Scientist: The target is Tail protein E: MKKVTLKQGILRGEKRITEIEVRKPLTKQLRGTNLTSLMQLSVDEWCIVLPRITTPKLDKADFATMSAADLLKLSGKALDLMSEDFDEADEEDSEEQGKGEILA

The starting minibinder is: KEDKIKAIMEGFDNNFKRIKEIEEEEAEESAEEEEEEEEVEEILEDLLDELDELYEEQKEIVEKIARGLFS

Backbone model:
Amino acid sequence: MKKVTLKQGILRGEKRITEIEVRKPLTKQLRGTNLTSLMQLSVDEWCIVLPRITTPKLDKADFATMSAADLLKLSGKALDLMSEDFDEADEEDSEEQGKGEILA
Amino acid sequence: KEDKIKAIMEGFDNNFKRIKEIEEEEAEESAEEEEEEEEVEEILEDLLDELDELYEEQKEIVEKIARGLFS
Repeated sequence: MKKVTLKQGILRGEKRITEIEVRKPLTKQLRGTNLTSLMQLSVDEWCIVLPRITTPKLDKADFATMSAADLLKLSGKALDLMSEDFDEADEEDSEEQGKGEILA
Repeated sequence: KEDKIKAIMEGFDNNFKRIKEIEEEEAEESAEEEEEEEEVEEILEDLLDELDELYEEQKEIVEKIARGLFS
């Protein structure tokens, strides 16, 4: 879970909220969307996923007035969290190739 | 495959570029309505700088995921 500081922020009544917590999206939160589309910055699909993984929970009105930079900060943080699942695969390939030479 | 990774990165680049173009168009429309072109120009420059930083960070993240999925 990571905090994202928005520049514009979102409005909740008269309050302006600039700090949003973003959770790692799991398979349940990605239902109805396509990961490849999300990686390609599909705004429509991020509007589906972000409400499922943010605190405070984003809603449709928030997206209607959200700046592009704030949206990209939220989606980028979610992508960063998902990228942690691939760290071991990339590092293992590189280290395995080097270790294989030495150990063999 | 490298072909699939390249296609994803091209889609990312194209959509990011489209997002930047929309922001530029909105800034031009605001400048005409408000008659304060210098203030709008500074706001646009700050936004474009921020988007450039986000592009560089997110490009690496998206490429990392793509390589994990297709390698």

Colleague: Every structure and outcome here is a computed prediction, with no laboratory measurement behind it.

Scientist: Tell me if I8V with Y55F compromises binding. On the binder's first helix, I8 touches the target's T36 and M39; Y55, on its second, makes no lasting contact.

Colleague: Yes, predicted binding is compromised. V8 keeps M39 but loses T36, and F55 stays uninvolved. This variant can't separate the two swaps.

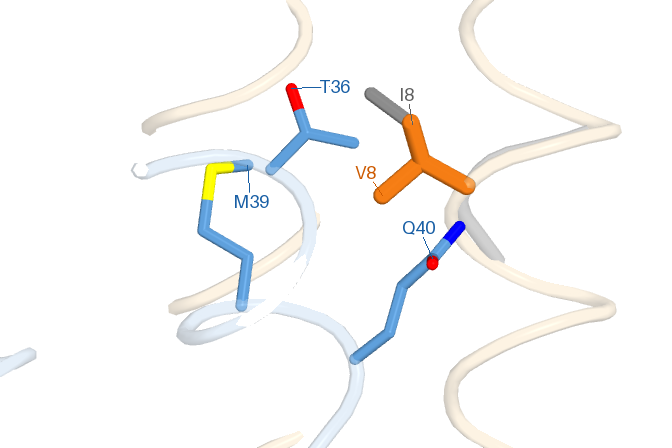
I8V beside the target's T36, M39 and Q40, with the old side chain gray, the new orange and target residues blue. Dashes in these pictures mark polar contacts in a single prediction; the description keeps to bonds found in a majority of the models.

Scientist: Are L51W and V62W likely to be harmful? These second-helix residues rest against the target's A69 and M39, respectively.

Colleague: Yes, likely harmful, and the binder can't be placed reliably. One or both tryptophans may be too bulky.

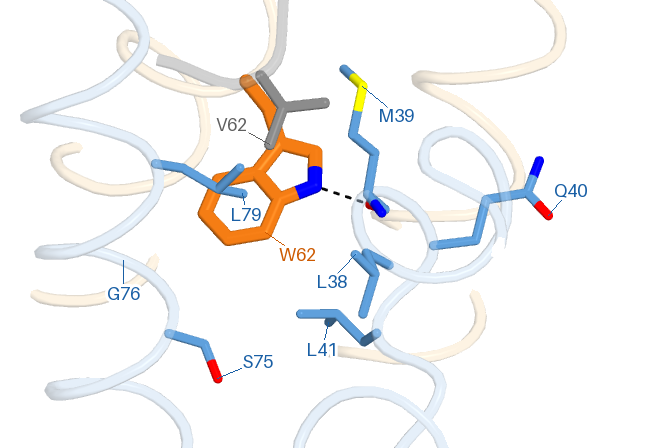
V62W among target residues including M39, L41 and L79.

Scientist: Evaluate F12Q, N15H and D46Y against the running best. F12 touches the target's L41, N15 hydrogen-bonds to its Q40 backbone, and D46 grazes its K7.

Colleague: The variant probably underperforms by far, with no dependable docking. Losing a hydrophobic contact or the hydrogen bond could each explain it.

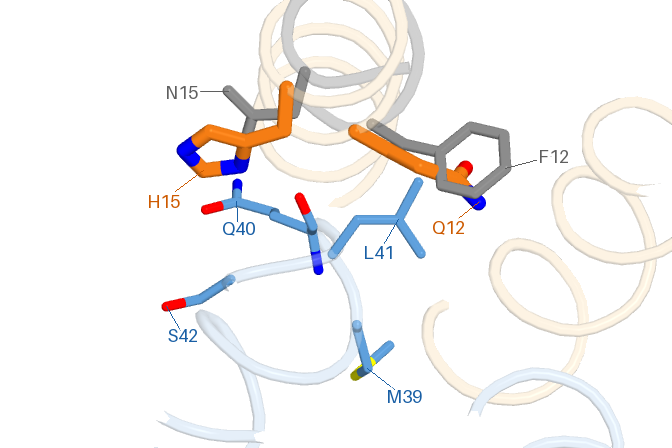
N15H and F12Q near the target's Q40 and L41.

Scientist: Indicate whether F12H, E23D and L51A raise, lower or preserve binding. The originals contact the target's L41, A68 and A69, respectively.

Colleague: They lower it in the prediction. H12 meets Q40 and L41, D23 touches S67 and hydrogen-bonds to A68's backbone, and A51 keeps A69. But the binder's F16 loses L41, so poorer hydrophobic cover there may contribute.

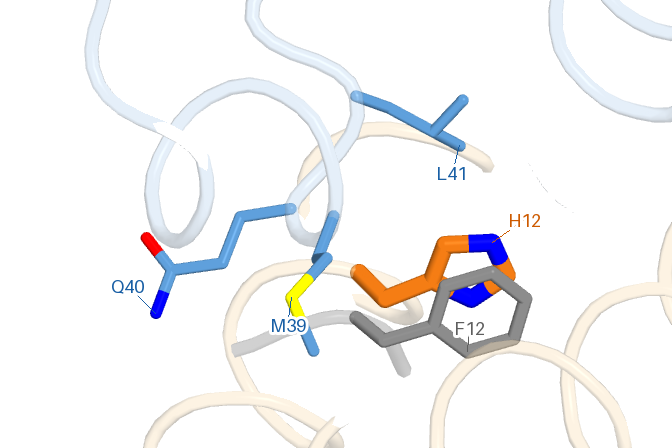
F12H beside the target's M39, Q40 and L41.

Scientist: Give a verdict on E23Q, L54A and I65E: tighter, looser or the same? E23 touches the target's A68, L54 its A69 and K73, and I65 its M39, L79, S83 and F86.

Colleague: Much looser, as modelled, with no credible placement. A charge in I65's largely hydrophobic surroundings is my suspect, though all three changed together.

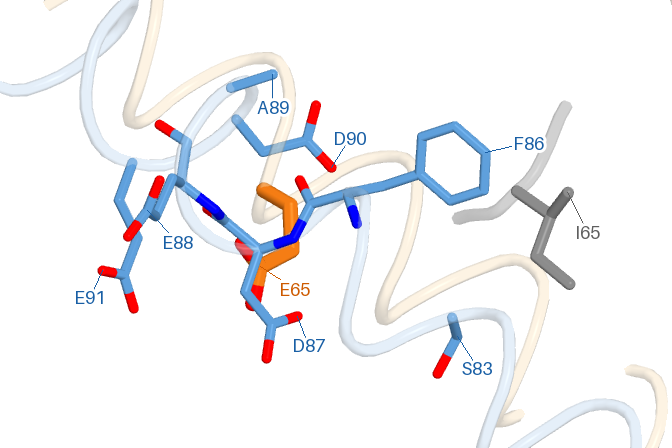
I65E, overlaid on the earlier design's pose, near the target's S83, F86 and D87.

Scientist: Tell me if A7E with Q58T compromises binding. A7's backbone hydrogen-bonds to the target's Q40; Q58 touches its G76 and bonds to its L72 backbone.

Colleague: No, predicted binding is about intact. E7 keeps the bond, which needs no particular side chain. T58 only brushes L41, G76 and L79, so glutamine's bond seems dispensable. Neither swap is kept.

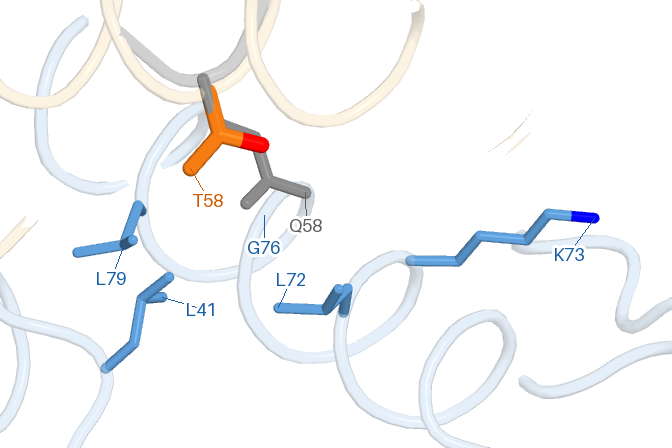
Q58T near the target's L41, L72, G76 and L79.

Scientist: Is I8V alone, shortening the side chain against the target's T36 and M39, likely to be harmful?

Colleague: No, likely neutral, and I8 stays. Valine touches only M39, which apparently suffices. That points to Y55F, or the combination, for the earlier decline.

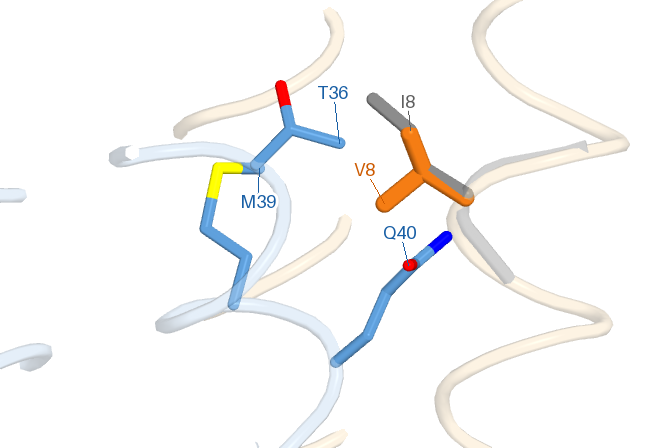
I8V with the target's T36, M39 and Q40.

Scientist: Evaluate I19L with E50Y. On the first helix, I19 touches the target's L72; on the second, E50 forms a salt bridge with its K73.

Colleague: It probably outperforms the running best, and replaces it. L19 reaches V43, A68 and L72, while Y50 gives up the bridge and rests on K7. Leucine's branching may suit that hydrophobic patch better, but neither swap is isolated.

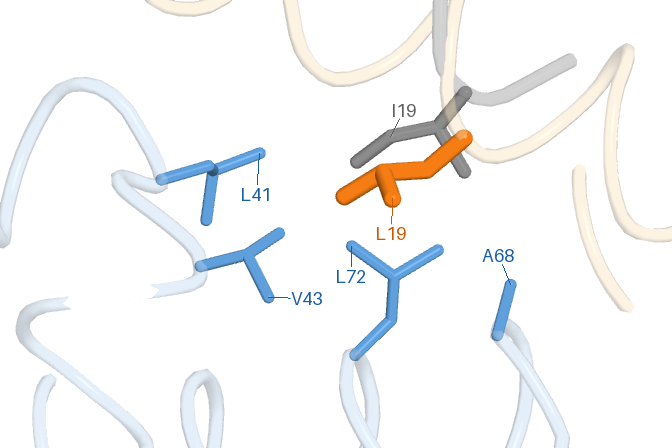
I19L among the target's L41, V43, A68 and L72.

Scientist: Indicate which way V62M moves binding. V62 sits against the target's M39.

Colleague: It lowers predicted binding, although M62 keeps M39 and adds L79. The contacts don't explain that; perhaps compact valine fits with less strain.

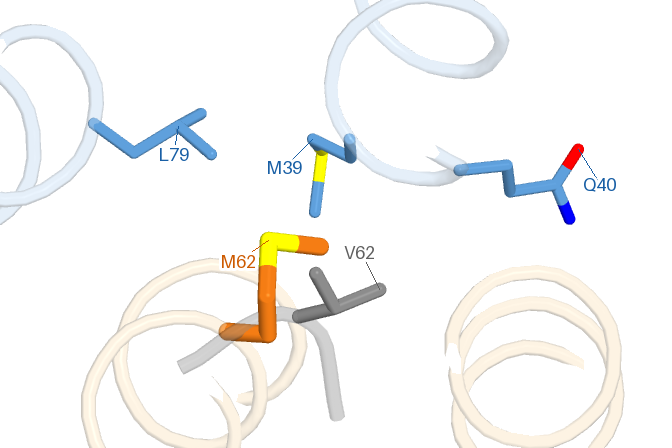
V62M near the target's M39, Q40 and L79.

Scientist: Give a verdict on E23A. E23 now touches the target's A69 and hydrogen-bonds to its A68 backbone.

Colleague: Tighter, by prediction, making this the running best. A23 only skims those alanines, but the binder's I22 now meets A68, and its E26 touches S67 and takes over the backbone bond. A small side chain may let the helix settle closer.

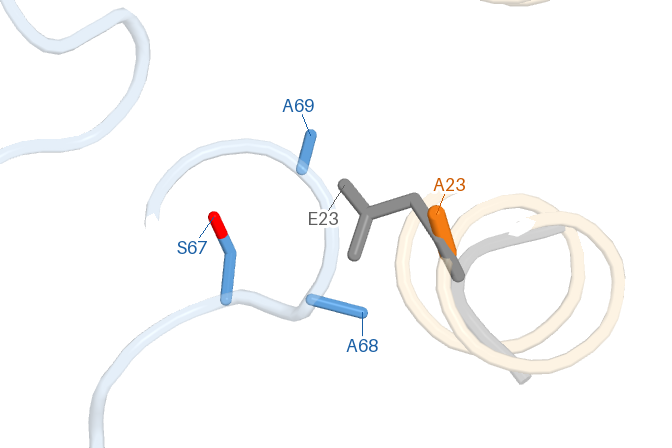
E23A facing the target's S67, A68 and A69.

Scientist: Tell me if I65E alone compromises binding. I65 still contacts the target's M39, L79, S83 and F86.

Colleague: Yes, the prediction is severely compromised, leaving no trustworthy binding arrangement. This swap is enough by itself, presumably because burying a carboxylate among nonpolar side chains is costly.

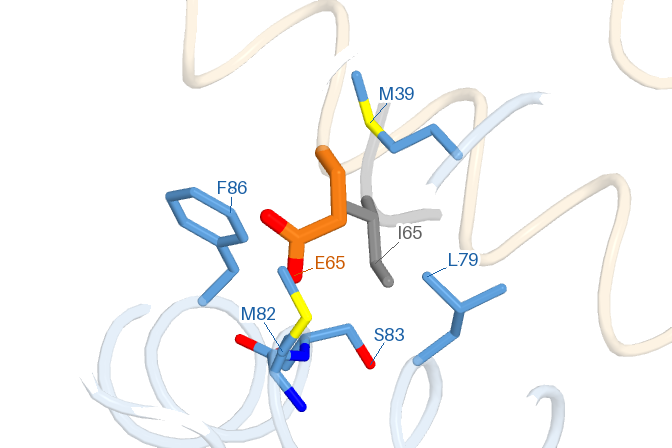
I65E with the target's M39, L79, M82, S83 and F86.

Scientist: Are K1S, E26Q and Y50E likely to be harmful? K1, at the binder's tip, has no stable contact. E26 engages the target's S67 and A68 backbone, and Y50 its K7.

Colleague: No, likely beneficial, and all three enter the running best. S1 stays uninvolved, Q26 keeps the same contacts without the charge, and the restored E50 bridges to both K7 and K73. That charge pairing may help, and suggests leucine drove the earlier gain from I19L with E50Y.

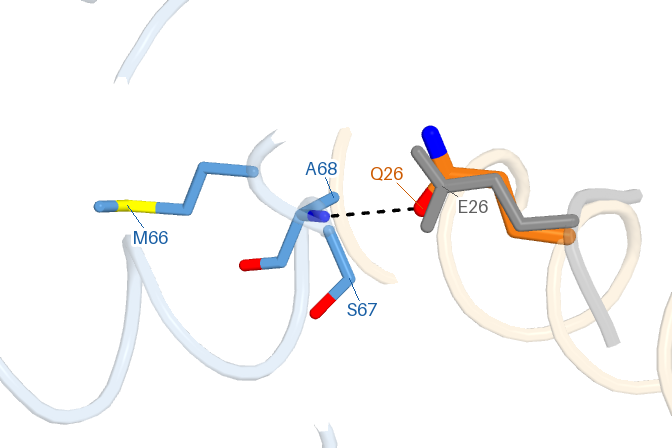
E26Q beside the target's M66, S67 and A68.

Scientist: Evaluate F12S, N15H and K64I. F12 and N15 engage the target's L41 and Q40; second-helix K64 touches its S83 and F86 and pairs with its D87.

Colleague: This probably falls far below the running best, and its placement is uncertain. An aromatic contact, a hydrogen bond and a salt bridge are all at stake, so blame can't be assigned.

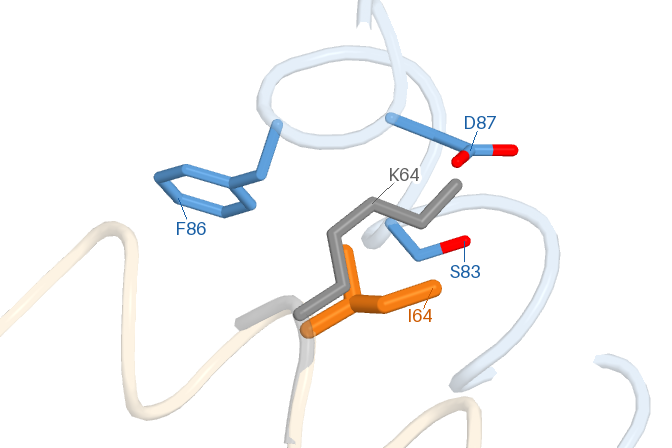
K64I near the target's S83, F86 and D87.

Scientist: Indicate what I22L, D46A and E60A do to binding. I22 touches the target's A68; the other two, on the second helix, lack persistent contacts.

Colleague: They roughly preserve it in the model, and aren't kept. L22 still meets A68 and neither alanine engages, so those two acids seem unimportant to the interface.

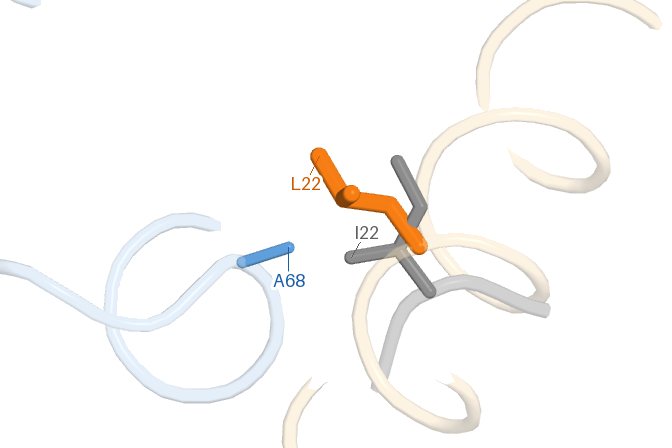
I22L beside the target's A68.

Scientist: Give a verdict on L19A, I61L and K64Y. L19 covers the target's L41, V43 and L72, I61 its L79 and D80, and K64 its S83, F86 and D87.

Colleague: Looser, as computed. A19 retains only L72, and L61 only D80. Y64 packs against and hydrogen-bonds to F86 and D87, but cannot form a salt bridge. Those bonds apparently don't repay the lost packing and charge pairing.

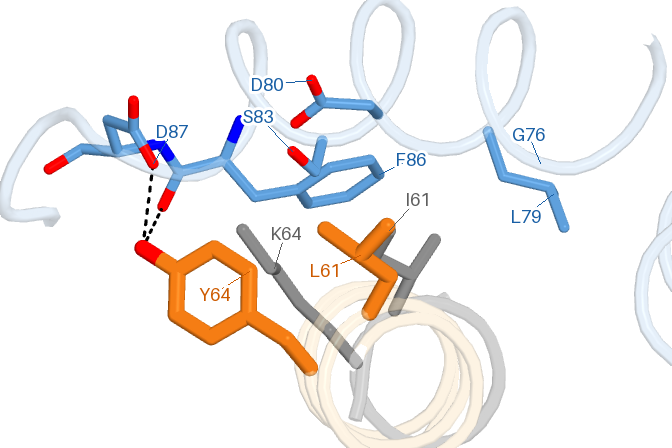
K64Y and I61L near the target's L79, D80, F86 and D87.

Scientist: Tell me if F16D with E50M compromises binding. First-helix F16 lies against the target's L41 and L72, while E50 pairs with its K7 and K73.

Colleague: Yes, predicted binding drops sharply, and no convincing docking emerges. An earlier variant improved without E50, so I suspect the aspartate facing two leucines more.

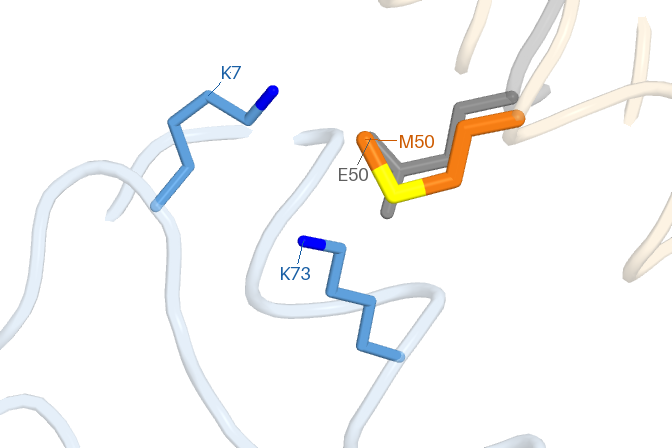
E50M, overlaid on the earlier design's pose, with the target's K7 and K73.

Scientist: Are I8V, L54V and F70Y likely to be harmful? I8 touches the target's T36 and M39, L54 grazes its K73, and F70, near the binder's end, touches its T36.

Colleague: Yes, likely harmful. V8 loses T36 but gains a backbone bond to Q40, V54 loses contact, and Y70 hydrogen-bonds to T36. The binder's E57 also nears the target's D80, possibly repelling it. I8V alone looked neutral earlier, so the other swaps are likelier causes.

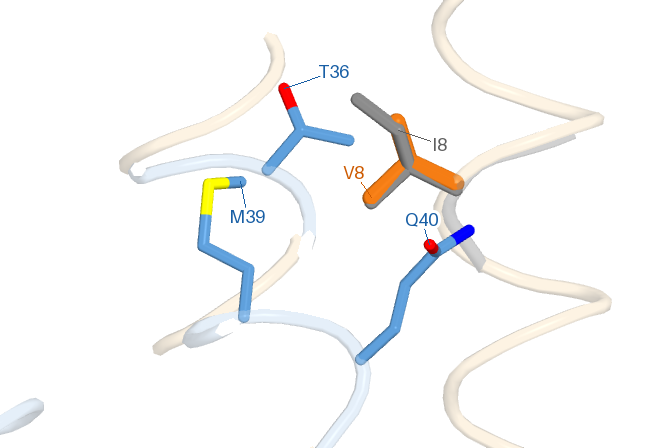
I8V next to the target's T36, M39 and Q40.

Scientist: Evaluate Q26H, E50W and F70Q. Q26 engages the target's S67 and A68, E50 its K7 and K73, and F70 its T36.

Colleague: It probably underperforms the running best. H26 merely brushes the target's Q8, W50 lies across K7, A69 and K73 without salt bridges, and Q70 lets go. Any of those losses could matter.

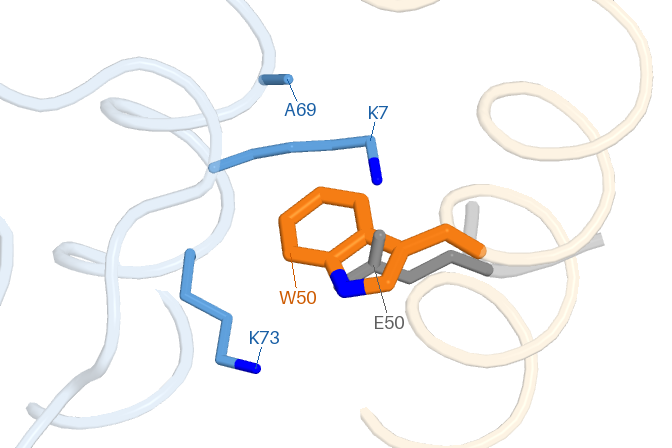
E50W among the target's K7, A69 and K73.

Scientist: Which design comes out best overall?

Colleague: The one with K1S, I19L, E23A and E26Q, and E50 restored, predicted to be far better than the start: SEDKIKAIMEGFDNNFKRLKEIAEEQAEESAEEEEEEEEVEEILEDLLDELDELYEEQKEIVEKIARGLFS

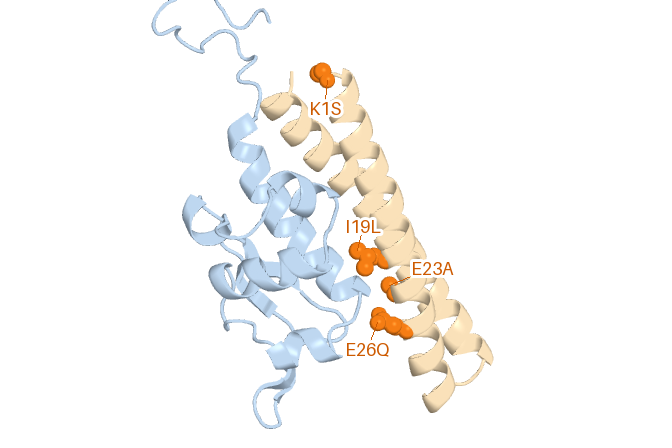
The final complex, target pale blue and binder pale orange, with side chains that differ from the start as orange spheres.

Scientist: What does this target want from a binder?

Colleague: The predictions favor two hydrophobic patches with polar edges. The binder's F12, F16 and L19 cover the target's L41, V43 and L72, while its I61, V62, I65 and L69 cover the surface around the target's M39, L79 and F86. Single swaps support a nonpolar residue at 65, compact valine at 62 and small alanine at 23.

Less certainly, because they changed in groups, the predictions favor the binder's N15 and Q26 for hydrogen bonds to the target backbone, E50 for the target's K7 and K73, and K64 for its D87. They argue against charged or polar residues in either patch, extra bulk at 62, and giving up salt bridges merely to add contacts.